A minibinder against a Nocardia DUF98 domain-containing protein

An arginine on one of the target's strands stood out at this site, a long, positively charged side chain beside a stretch of small and nonpolar residues. The target was a DUF98 domain-containing protein from Nocardia, possibly a single domain of it, and the binder was a helical design of 92 residues. No assay was involved: the structures were modelled, and every outcome was computed from them.

Target sequence: MTRLLEALVGRPLALDLTDQHIALGRDLDPTVRAALGCADADPVVVRRSTLITSDGAAVSWNCVAVVATDDELTALLTDEQLPIGHSLAAARRYLARTVLGAGVTRWPVSGDQEDLPCAYKESVLCDHRSTVVAHLHERFNPAYVPLDVAR

Starting binder: SDLSFDEILELLKKNTKEGRKEAEKAAKEMIKILDEGGGGKSLEYFKKEYDEVDDILNYQILRNPKDFKKDPVIQLTIEAYEKLRDWVLKNN

Computed backbone of the complex, before any changes:
């Protein structure tokens, strides 16, 4: 996703991490918990971020839930400086991606596009053993990823 | 194939019928290669194709996210994506 968004914008994107903390499986939205397959007492890293241009324009708004499986992979998925796509690429780690769904929602970031219709995508990342390690909810700024008007 | 990933993405960005036809053609060619057992292509070749098809797929879904499940071109791209994913995971 990060590579696609950089190609669409025509320049690098950086991570703007607004929140990252440890929660428990019972504290998650039931749909997210079901997708992760985690137990009530399992620790889950919850993260909120935007991907921004150098002048601070938000291109995507992201909510990520990470289930700790191994220390190296968890560190890559919870990196406070790099987008997840950049962390995985730099480490040459490969995760399988599965789209759970997509739709239309509202753009939540303050500015000219606030509350406009935008695309969202939900997906999971799996390790080499097909274990789900993360759930991603991503919303896309309609200025960069416009919805088709008619098909 | 006749067009590169970058050329197909640029056509899709213009929201043209040509971009859809080229994405469909590329997906069908990839499915054929994979159904024939990979045709002597390297793991590096299929890892690159997987990343490129992933970008096309994500762009197509995000432009029409409500109805992508009914779009026959997007469904072919999903099939190519899943076959590439399974091949790369098996051979990595």
């Amino acid at each position: 996703m990060t590579r696609l968004l950089e190609a669409l914008v025509g320049r690098p994107l950086a991570l703007d991490l607004t929140d990252q903390h440890i929660a428990l499986g019972r504290d998650l939205d039931p749909t997210v918990r079901a997708a992760l397959g985690c137990a009530d007492a399992d620790p889950v890293v919850v993260r909120r971020s935007t991907l921004i241009t150098s002048d601070g324009a938000a291109v995507s708004w992201n909510c990520v839930a990470v289930v700790a499986t191994d220390d190296e992979l968890t560190a890559l998925l919870t990196d406070e400086q790099l987008p997840i796509g950049h962390s995985l690429a730099a480490a040459r780690r490969y995760l399988a991606r599965t789209v759970l769904g997509a739709g239309v929602t509202r753009w939540p970031v303050s500015g000219d596009q606030e509350d406009l219709p935008c695309a969202y995508k939900e997906s999971v990342l799996c390790d080499h053993r097909s274990t789900v390690v993360a759930h991603l909810h991503e919303r896309f700024n309609p200025a960069y990823v416009p919805l088709d008007v008619a098909r | 194939s006749d067009l590169s990933f970058d050329e197909i993405l640029e056509l899709l960005k213009k929201n043209t019928k040509e971009g859809r036809k080229e994405a469909e053609k590329a997906a069908k060619e990839m499915i054929k290669i994979l159904d024939e057992g990979g045709g002597g292509k390297s793991l590096e070749y299929f890892k690159k194709e997987y990343d490129e098809v992933d970008d096309i797929l994500n762009y197509q879904i995000l432009r029409n996210p409500k109805d992508f499940k009914k779009d026959p071109v997007i469904q072919l791209t999903i099939e190519a994506y899943e076959k590439l994913r399974d091949w790369v995971l098996k051979n990595n």

That arginine was R97, and it began in a salt bridge with binder D54. The binder's third helix also met target R3, L4 and L8, and set L62 against target M1, A119, F140 and V145. The following loop lay over target A102 to V104, while the fourth helix reached target Y94 to T98. Each round mutated the running best, initially the starting binder, and was compared with it.

Round 1 tried L62R, and the predicted effect was strongly negative. Leucine in the third helix had packed on the nonpolar cluster of target M1, A119, F140 and V145, whereas the variant could not be placed with confidence. A charged group is costly to bury among such side chains, which was the likely cause.

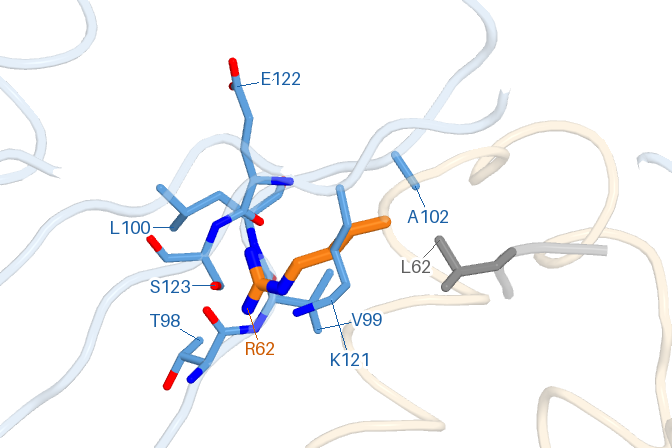
L62R, with the variant laid onto the earlier pose near target V99, A102 and K121; the old side chain is gray, the new one orange and the target's residues blue. In every panel, a dashed line is a polar contact in that particular model; the text follows the consensus of the predictions, so the two can differ.

In round 2, K13Y/P65Y brought a large predicted loss. Binder K13 in the first helix had rested on target L8, and loop residue P65 on target A102, G103, A119 and L147. No reliable pose remained. Tyrosine may have been too bulky for the proline's place, but either mutation could have been responsible.

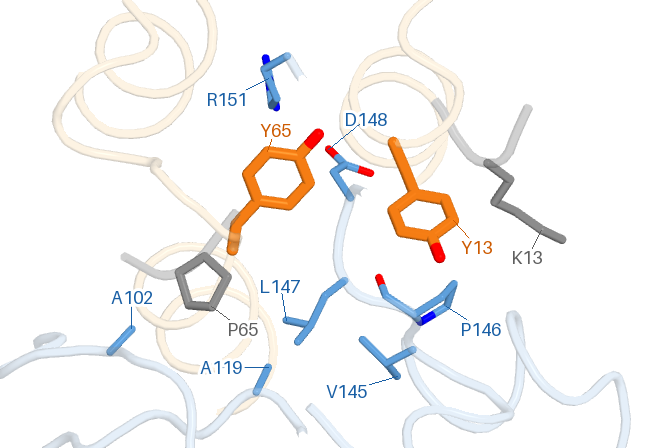
P65Y and K13Y, with the variant laid onto the earlier pose and target A102, A119 and L147 among the residues drawn.

D51S/F68R, in round 3, was predicted to impair binding severely. Binder D51 had made a backbone hydrogen bond with target R3, and F68 in the loop had covered target A102. The variant's placement was uncertain. Removing an acid and adding an arginine near a site bearing R3 and R97 may have been unfavorable, though the two mutations were not separated.

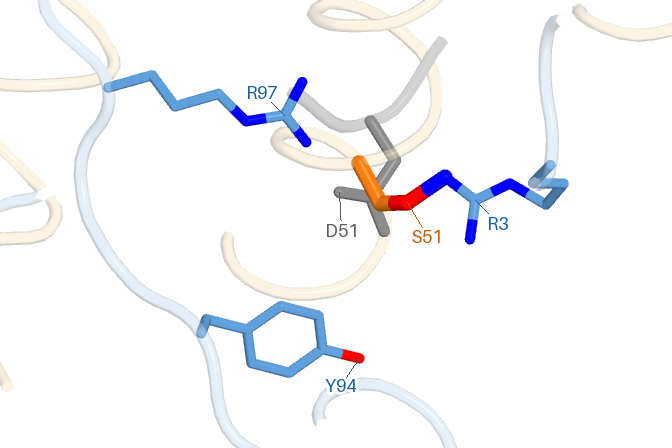
D51S with target R3, Y94 and R97.

Round 4 tested D51E, which left the modelled interface about as good as before. Glutamate kept both the negative charge and the backbone hydrogen bond with target R3, so there appeared to be room for a longer acid. The starting binder stayed in place.

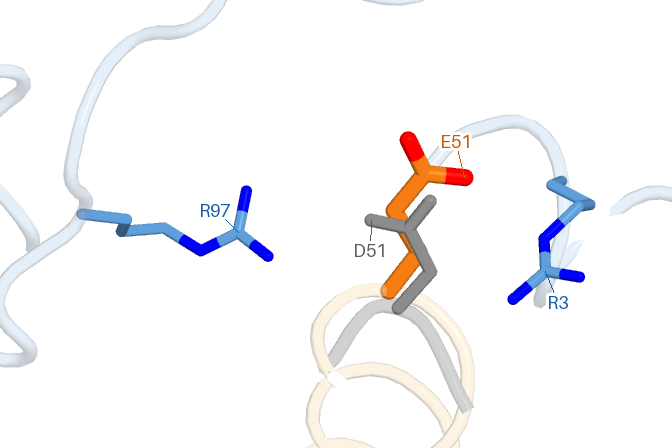
D51E with target R3 and R97.

With N15A in round 5, the modelled interface deteriorated. The asparagine, in a binder loop, had only grazed target D148, and alanine made no lasting contact. Elsewhere, binder R63 lost its hold on target P146 and binder P65 left target A119, while binder I61 and Y81 gained packing on target V99 and R97. The effect may have been indirect, since the asparagine's own contact explained little.

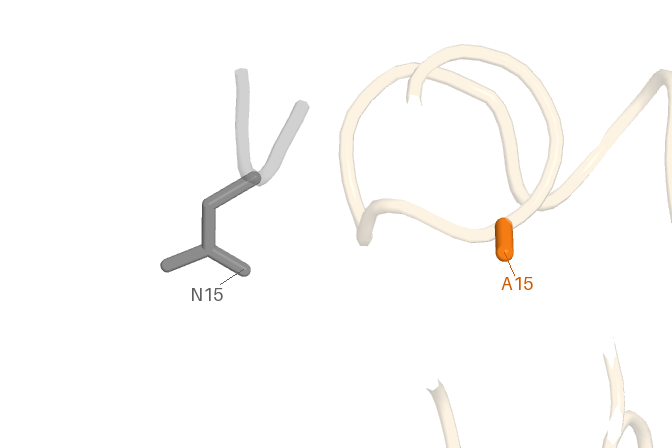
N15A, with the old binder laid onto the new pose and no target residue near enough to draw.

Round 6 combined Y59P/P65D, for a large predicted loss. Binder Y59 had lain across target L4 and L8, and P65 on the patch around target A102. The model found no convincing arrangement for the variant. Proline could have distorted the third helix, and aspartate would have faced a nonpolar surface, so both were plausible causes.

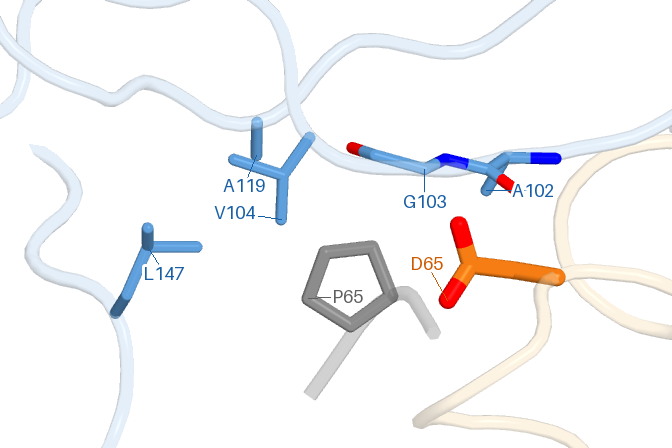
P65D, with the variant laid onto the earlier pose beside target A102, G103, V104, A119 and L147.

Y50F followed in round 7, and its predicted effect was neutral. Without its hydroxyl, this third-helix ring no longer packed steadily on target Y94, but binder K47 took up a contact there. Binder L62 also reached target K121, and binder R85 lost its hydrogen bond to target T98. These exchanges seemed to balance, and Y50 was retained.

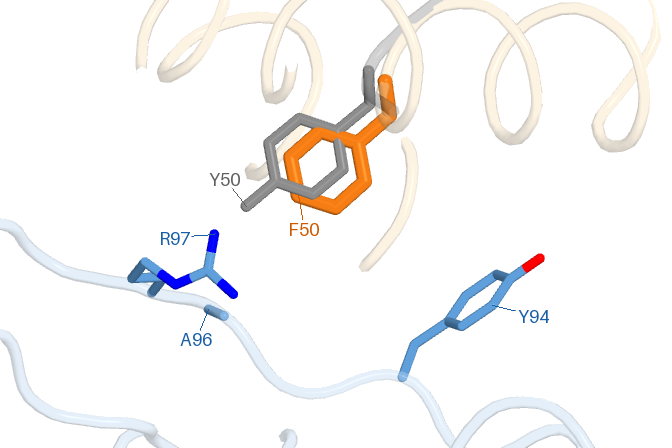
Y50F with target Y94, A96 and R97.

For L62R/R85F in round 8, the predicted effect was again strongly negative. Besides the leucine's nonpolar contacts, this put at stake the packing of binder R85 on target A96 and its hydrogen bond to T98. No dependable pose emerged. Because L62R had done as much alone, the round said little about phenylalanine at 85.

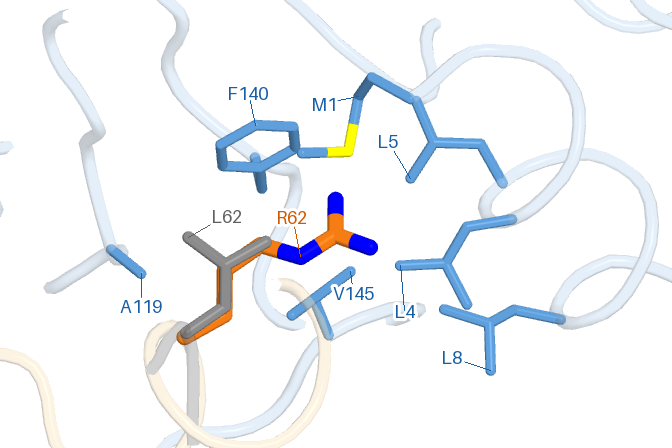
L62R, with the variant laid onto the earlier pose near target M1, L4, A119, F140 and V145.

Round 9 introduced D55P, with no appreciable change in predicted binding. Proline gave up the aspartate's salt bridge with target R3 but still packed on L4. Binder N58 gained a hydrogen bond to target K121 and binder F68 reached target V99 and G101, while binder Y81 lost its bond to the target R97 backbone. The salt bridge thus looked replaceable, although the mutation was not kept.

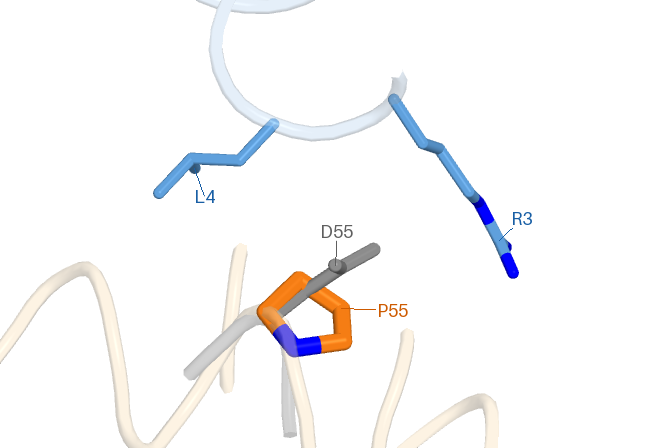
D55P with target R3 and L4.

The modelled interface also held level under Y59L/R63K in round 10. Leucine covered target L4 and L8 as tyrosine had, suggesting that nonpolar bulk was enough there. Binder R63 had hydrogen bonded to the backbone at target P146 and D148 and formed a salt bridge with D148, whereas lysine only brushed them. A new hydrogen bond from binder N15 to target D148 may have compensated. Neither mutation was carried forward.

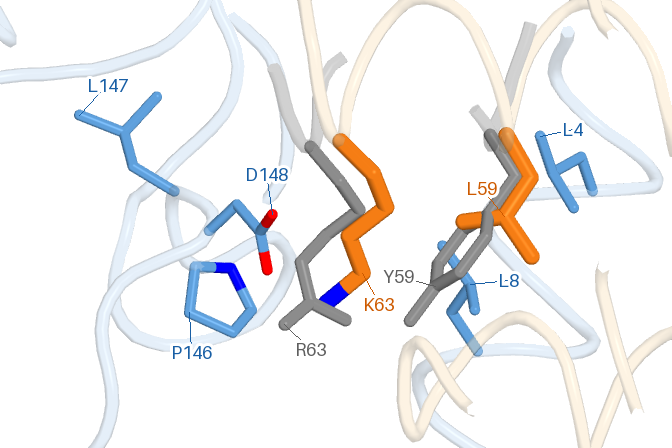
R63K and Y59L with target L4, L8, P146 and D148.

D54E/N58V, in round 11, was predicted to improve binding, and it became the running best. Both positions lay in the third helix. The longer glutamate kept the salt bridge with target R97 and also packed against that residue. Valine kept the asparagine's contacts with target M1 and K121 and added L4, a natural partner for a nonpolar side chain. Binder K47 and D51 also engaged target Y94, and binder L9 reached target L8. Closer packing probably helped, but the credit belonged to the pair.

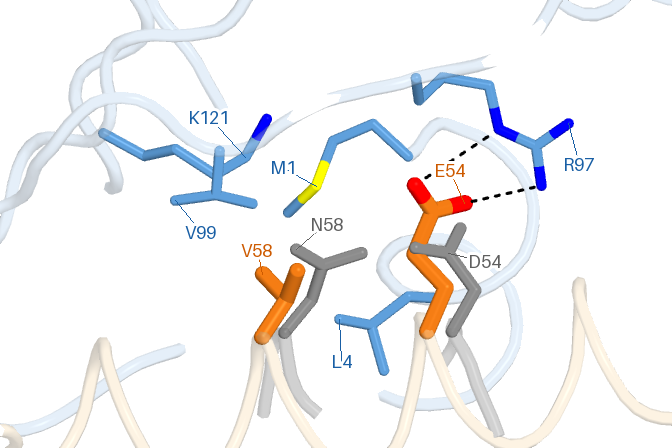
N58V and D54E with target M1, L4, R97 and K121.

Round 12 added R63F, and the predicted effect was negative. The ring packed on target V145, P146 and V149, but the arginine's hydrogen bonds and its salt bridge with D148 disappeared. Binder L9, D51 and L62 also lost contacts with target L8, Y94 and A119, respectively. Since lysine had been tolerated earlier alongside Y59L, the missing bonds seemed an incomplete explanation. A flexible, positive side chain may simply have suited this acidic spot better.

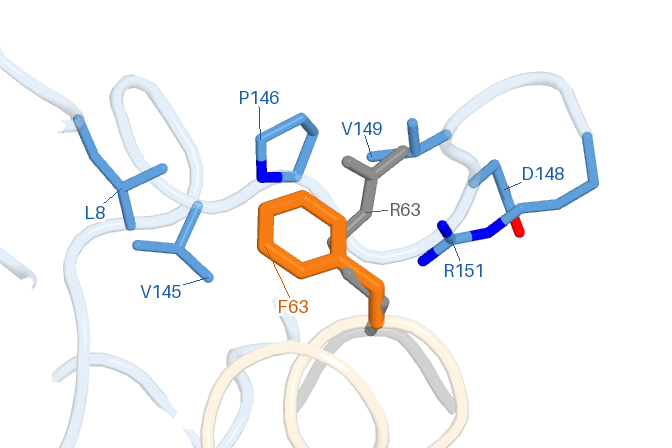
R63F with target V145, P146, D148 and V149.

In round 13, L89F produced a predicted gain and joined D54E/N58V in the running best. In the preceding design, this fourth-helix leucine had touched only target A96, whereas phenylalanine spanned Y94, L95 and A96. Binder D51 gained packing on target Y94 as binder V88 lost it. The broader ring probably covered this nonpolar stretch more fully.

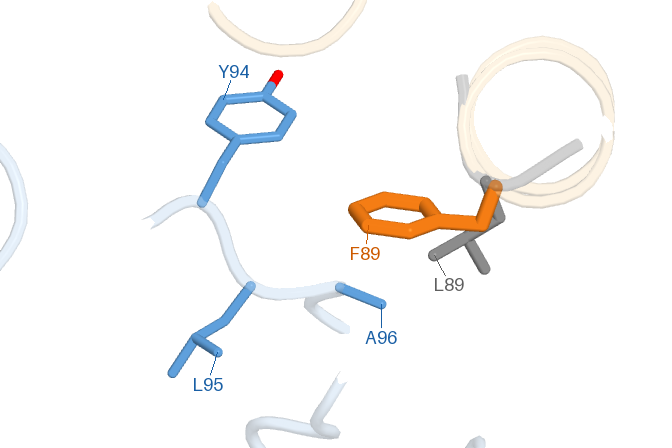
L89F with target Y94, L95 and A96.

Under V58D/W87Y in round 14, the modelled interface deteriorated. Aspartate stayed on target M1 and formed a salt bridge with R97, but abandoned the valine's packing on L4 and K121. Binder K47 lost its backbone hydrogen bond with target Y94, and binder Y50 lost the grip it had by then acquired on target R97. Neither side chain at binder position 87 touched the target steadily, which pointed toward V58D.

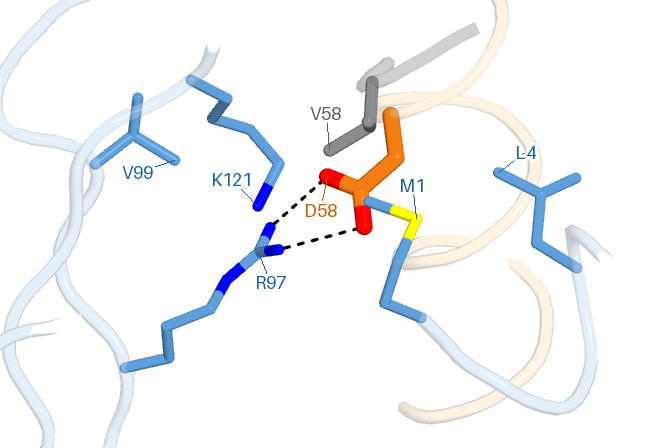
V58D with target M1, L4, R97 and K121.

Round 15 tested V58D alone, and it too was predicted to impair binding. The same contacts changed, so W87Y was not needed for the loss. Neither the added salt bridge nor a new hydrogen bond from binder Y81 to target R97 made up the difference. The acid may have drawn R97 away from binder Y50 while leaving target L4 less covered.

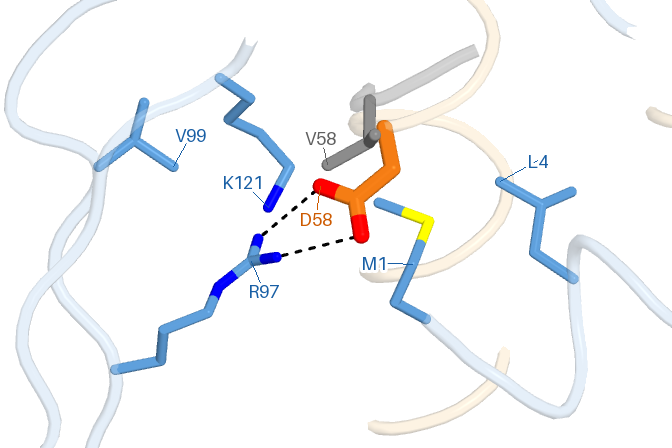
V58D on its own, with target M1, L4, R97, V99 and K121.

F89K, in round 16, led to a large predicted loss. Lysine hydrogen bonded to target S130 instead of lying over Y94, L95 and A96, and binder K47 and D51 lost interactions with target Y94. Taken with leucine and phenylalanine, this suggested that the position was rewarded for nonpolar coverage.

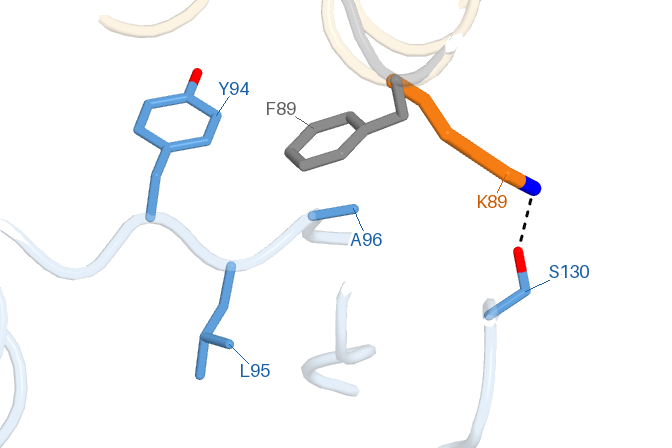
F89K with target Y94, L95, A96 and S130.

Round 17 paired Y50F/E54P, and the modelled interface deteriorated sharply. Binder Y50 had packed on target Y94 and R97 and hydrogen bonded to the R97 backbone, while phenylalanine lay on Y94, L95 and A96 instead. Proline lost the glutamate's salt bridge and scarcely reached target R97, although binder D55 formed a bridge in its place. Binder K47 and D51 again lost interactions with target Y94. The earlier neutrality of Y50F cast suspicion on E54P, but the tyrosine had since gained contacts, so the blame remained unresolved.

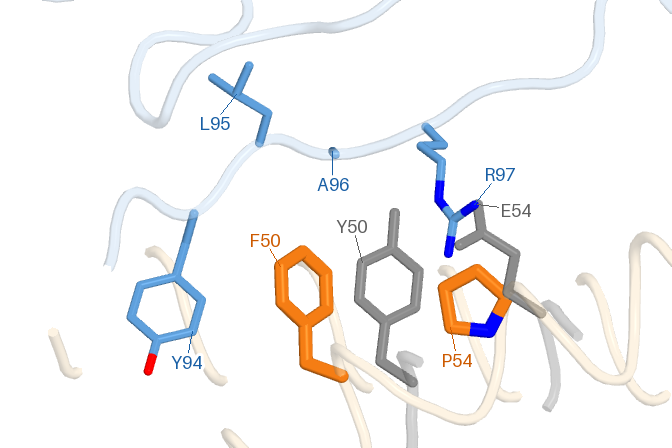
Y50F and E54P with target Y94, L95, A96 and R97.

T16P/V58D, in round 18, had a negative predicted effect. Position 16, in the binder's second helix, made no persistent target contact as threonine or proline. Aspartate again traded packing on target L4 and K121 for a salt bridge with R97, with the same losses at binder K47 and Y50. V58D appeared sufficient to account for the result.

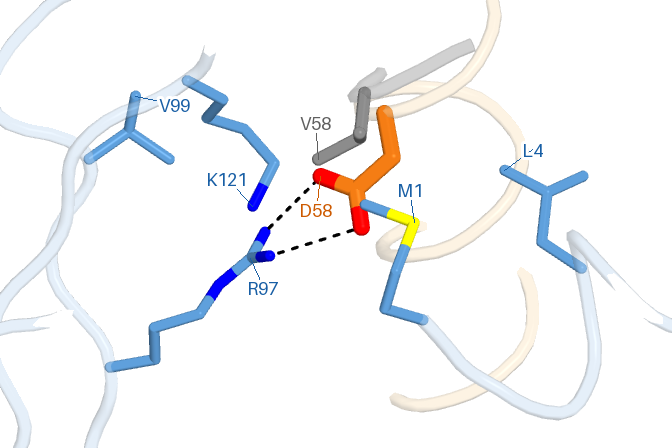
V58D from the T16P/V58D variant, with target M1, L4, R97 and K121.

The overall best was the round 13 design, carrying D54E/N58V/L89F. It had a confidently modelled interface and a large predicted gain over the starting binder.

Final binder: SDLSFDEILELLKKNTKEGRKEAEKAAKEMIKILDEGGGGKSLEYFKKEYDEVEDILVYQILRNPKDFKKDPVIQLTIEAYEKLRDWVFKNN

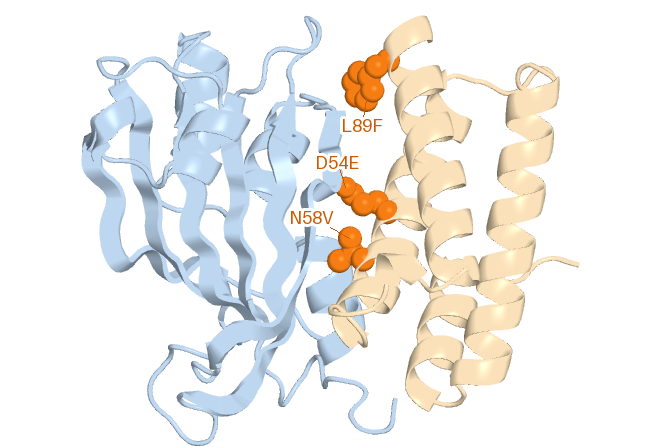
The whole final complex, with the target pale blue, the binder pale orange and the side chains that differ from the start as orange spheres.

Overall, the predictions favored nonpolar side chains at the main packing positions of the binder: leucine at 62 against target A119, F140 and V145, valine at 58 against target M1, L4 and K121, and phenylalanine at 89 over target Y94 to A96. Tyrosine or leucine served at 59, facing target L4 and L8. Around target R97 they favored glutamate at 54, supported only together with V58, in a design that retained Y50 and an acid at 51. At 63 they preferred a positive side chain near target D148, and they favored keeping N15. Binder P65 and F68 were best left alone, though the evidence came only from paired mutations. The clearest thing to avoid was a charge at 58, 62 or 89, even where it offered a new salt bridge or hydrogen bond.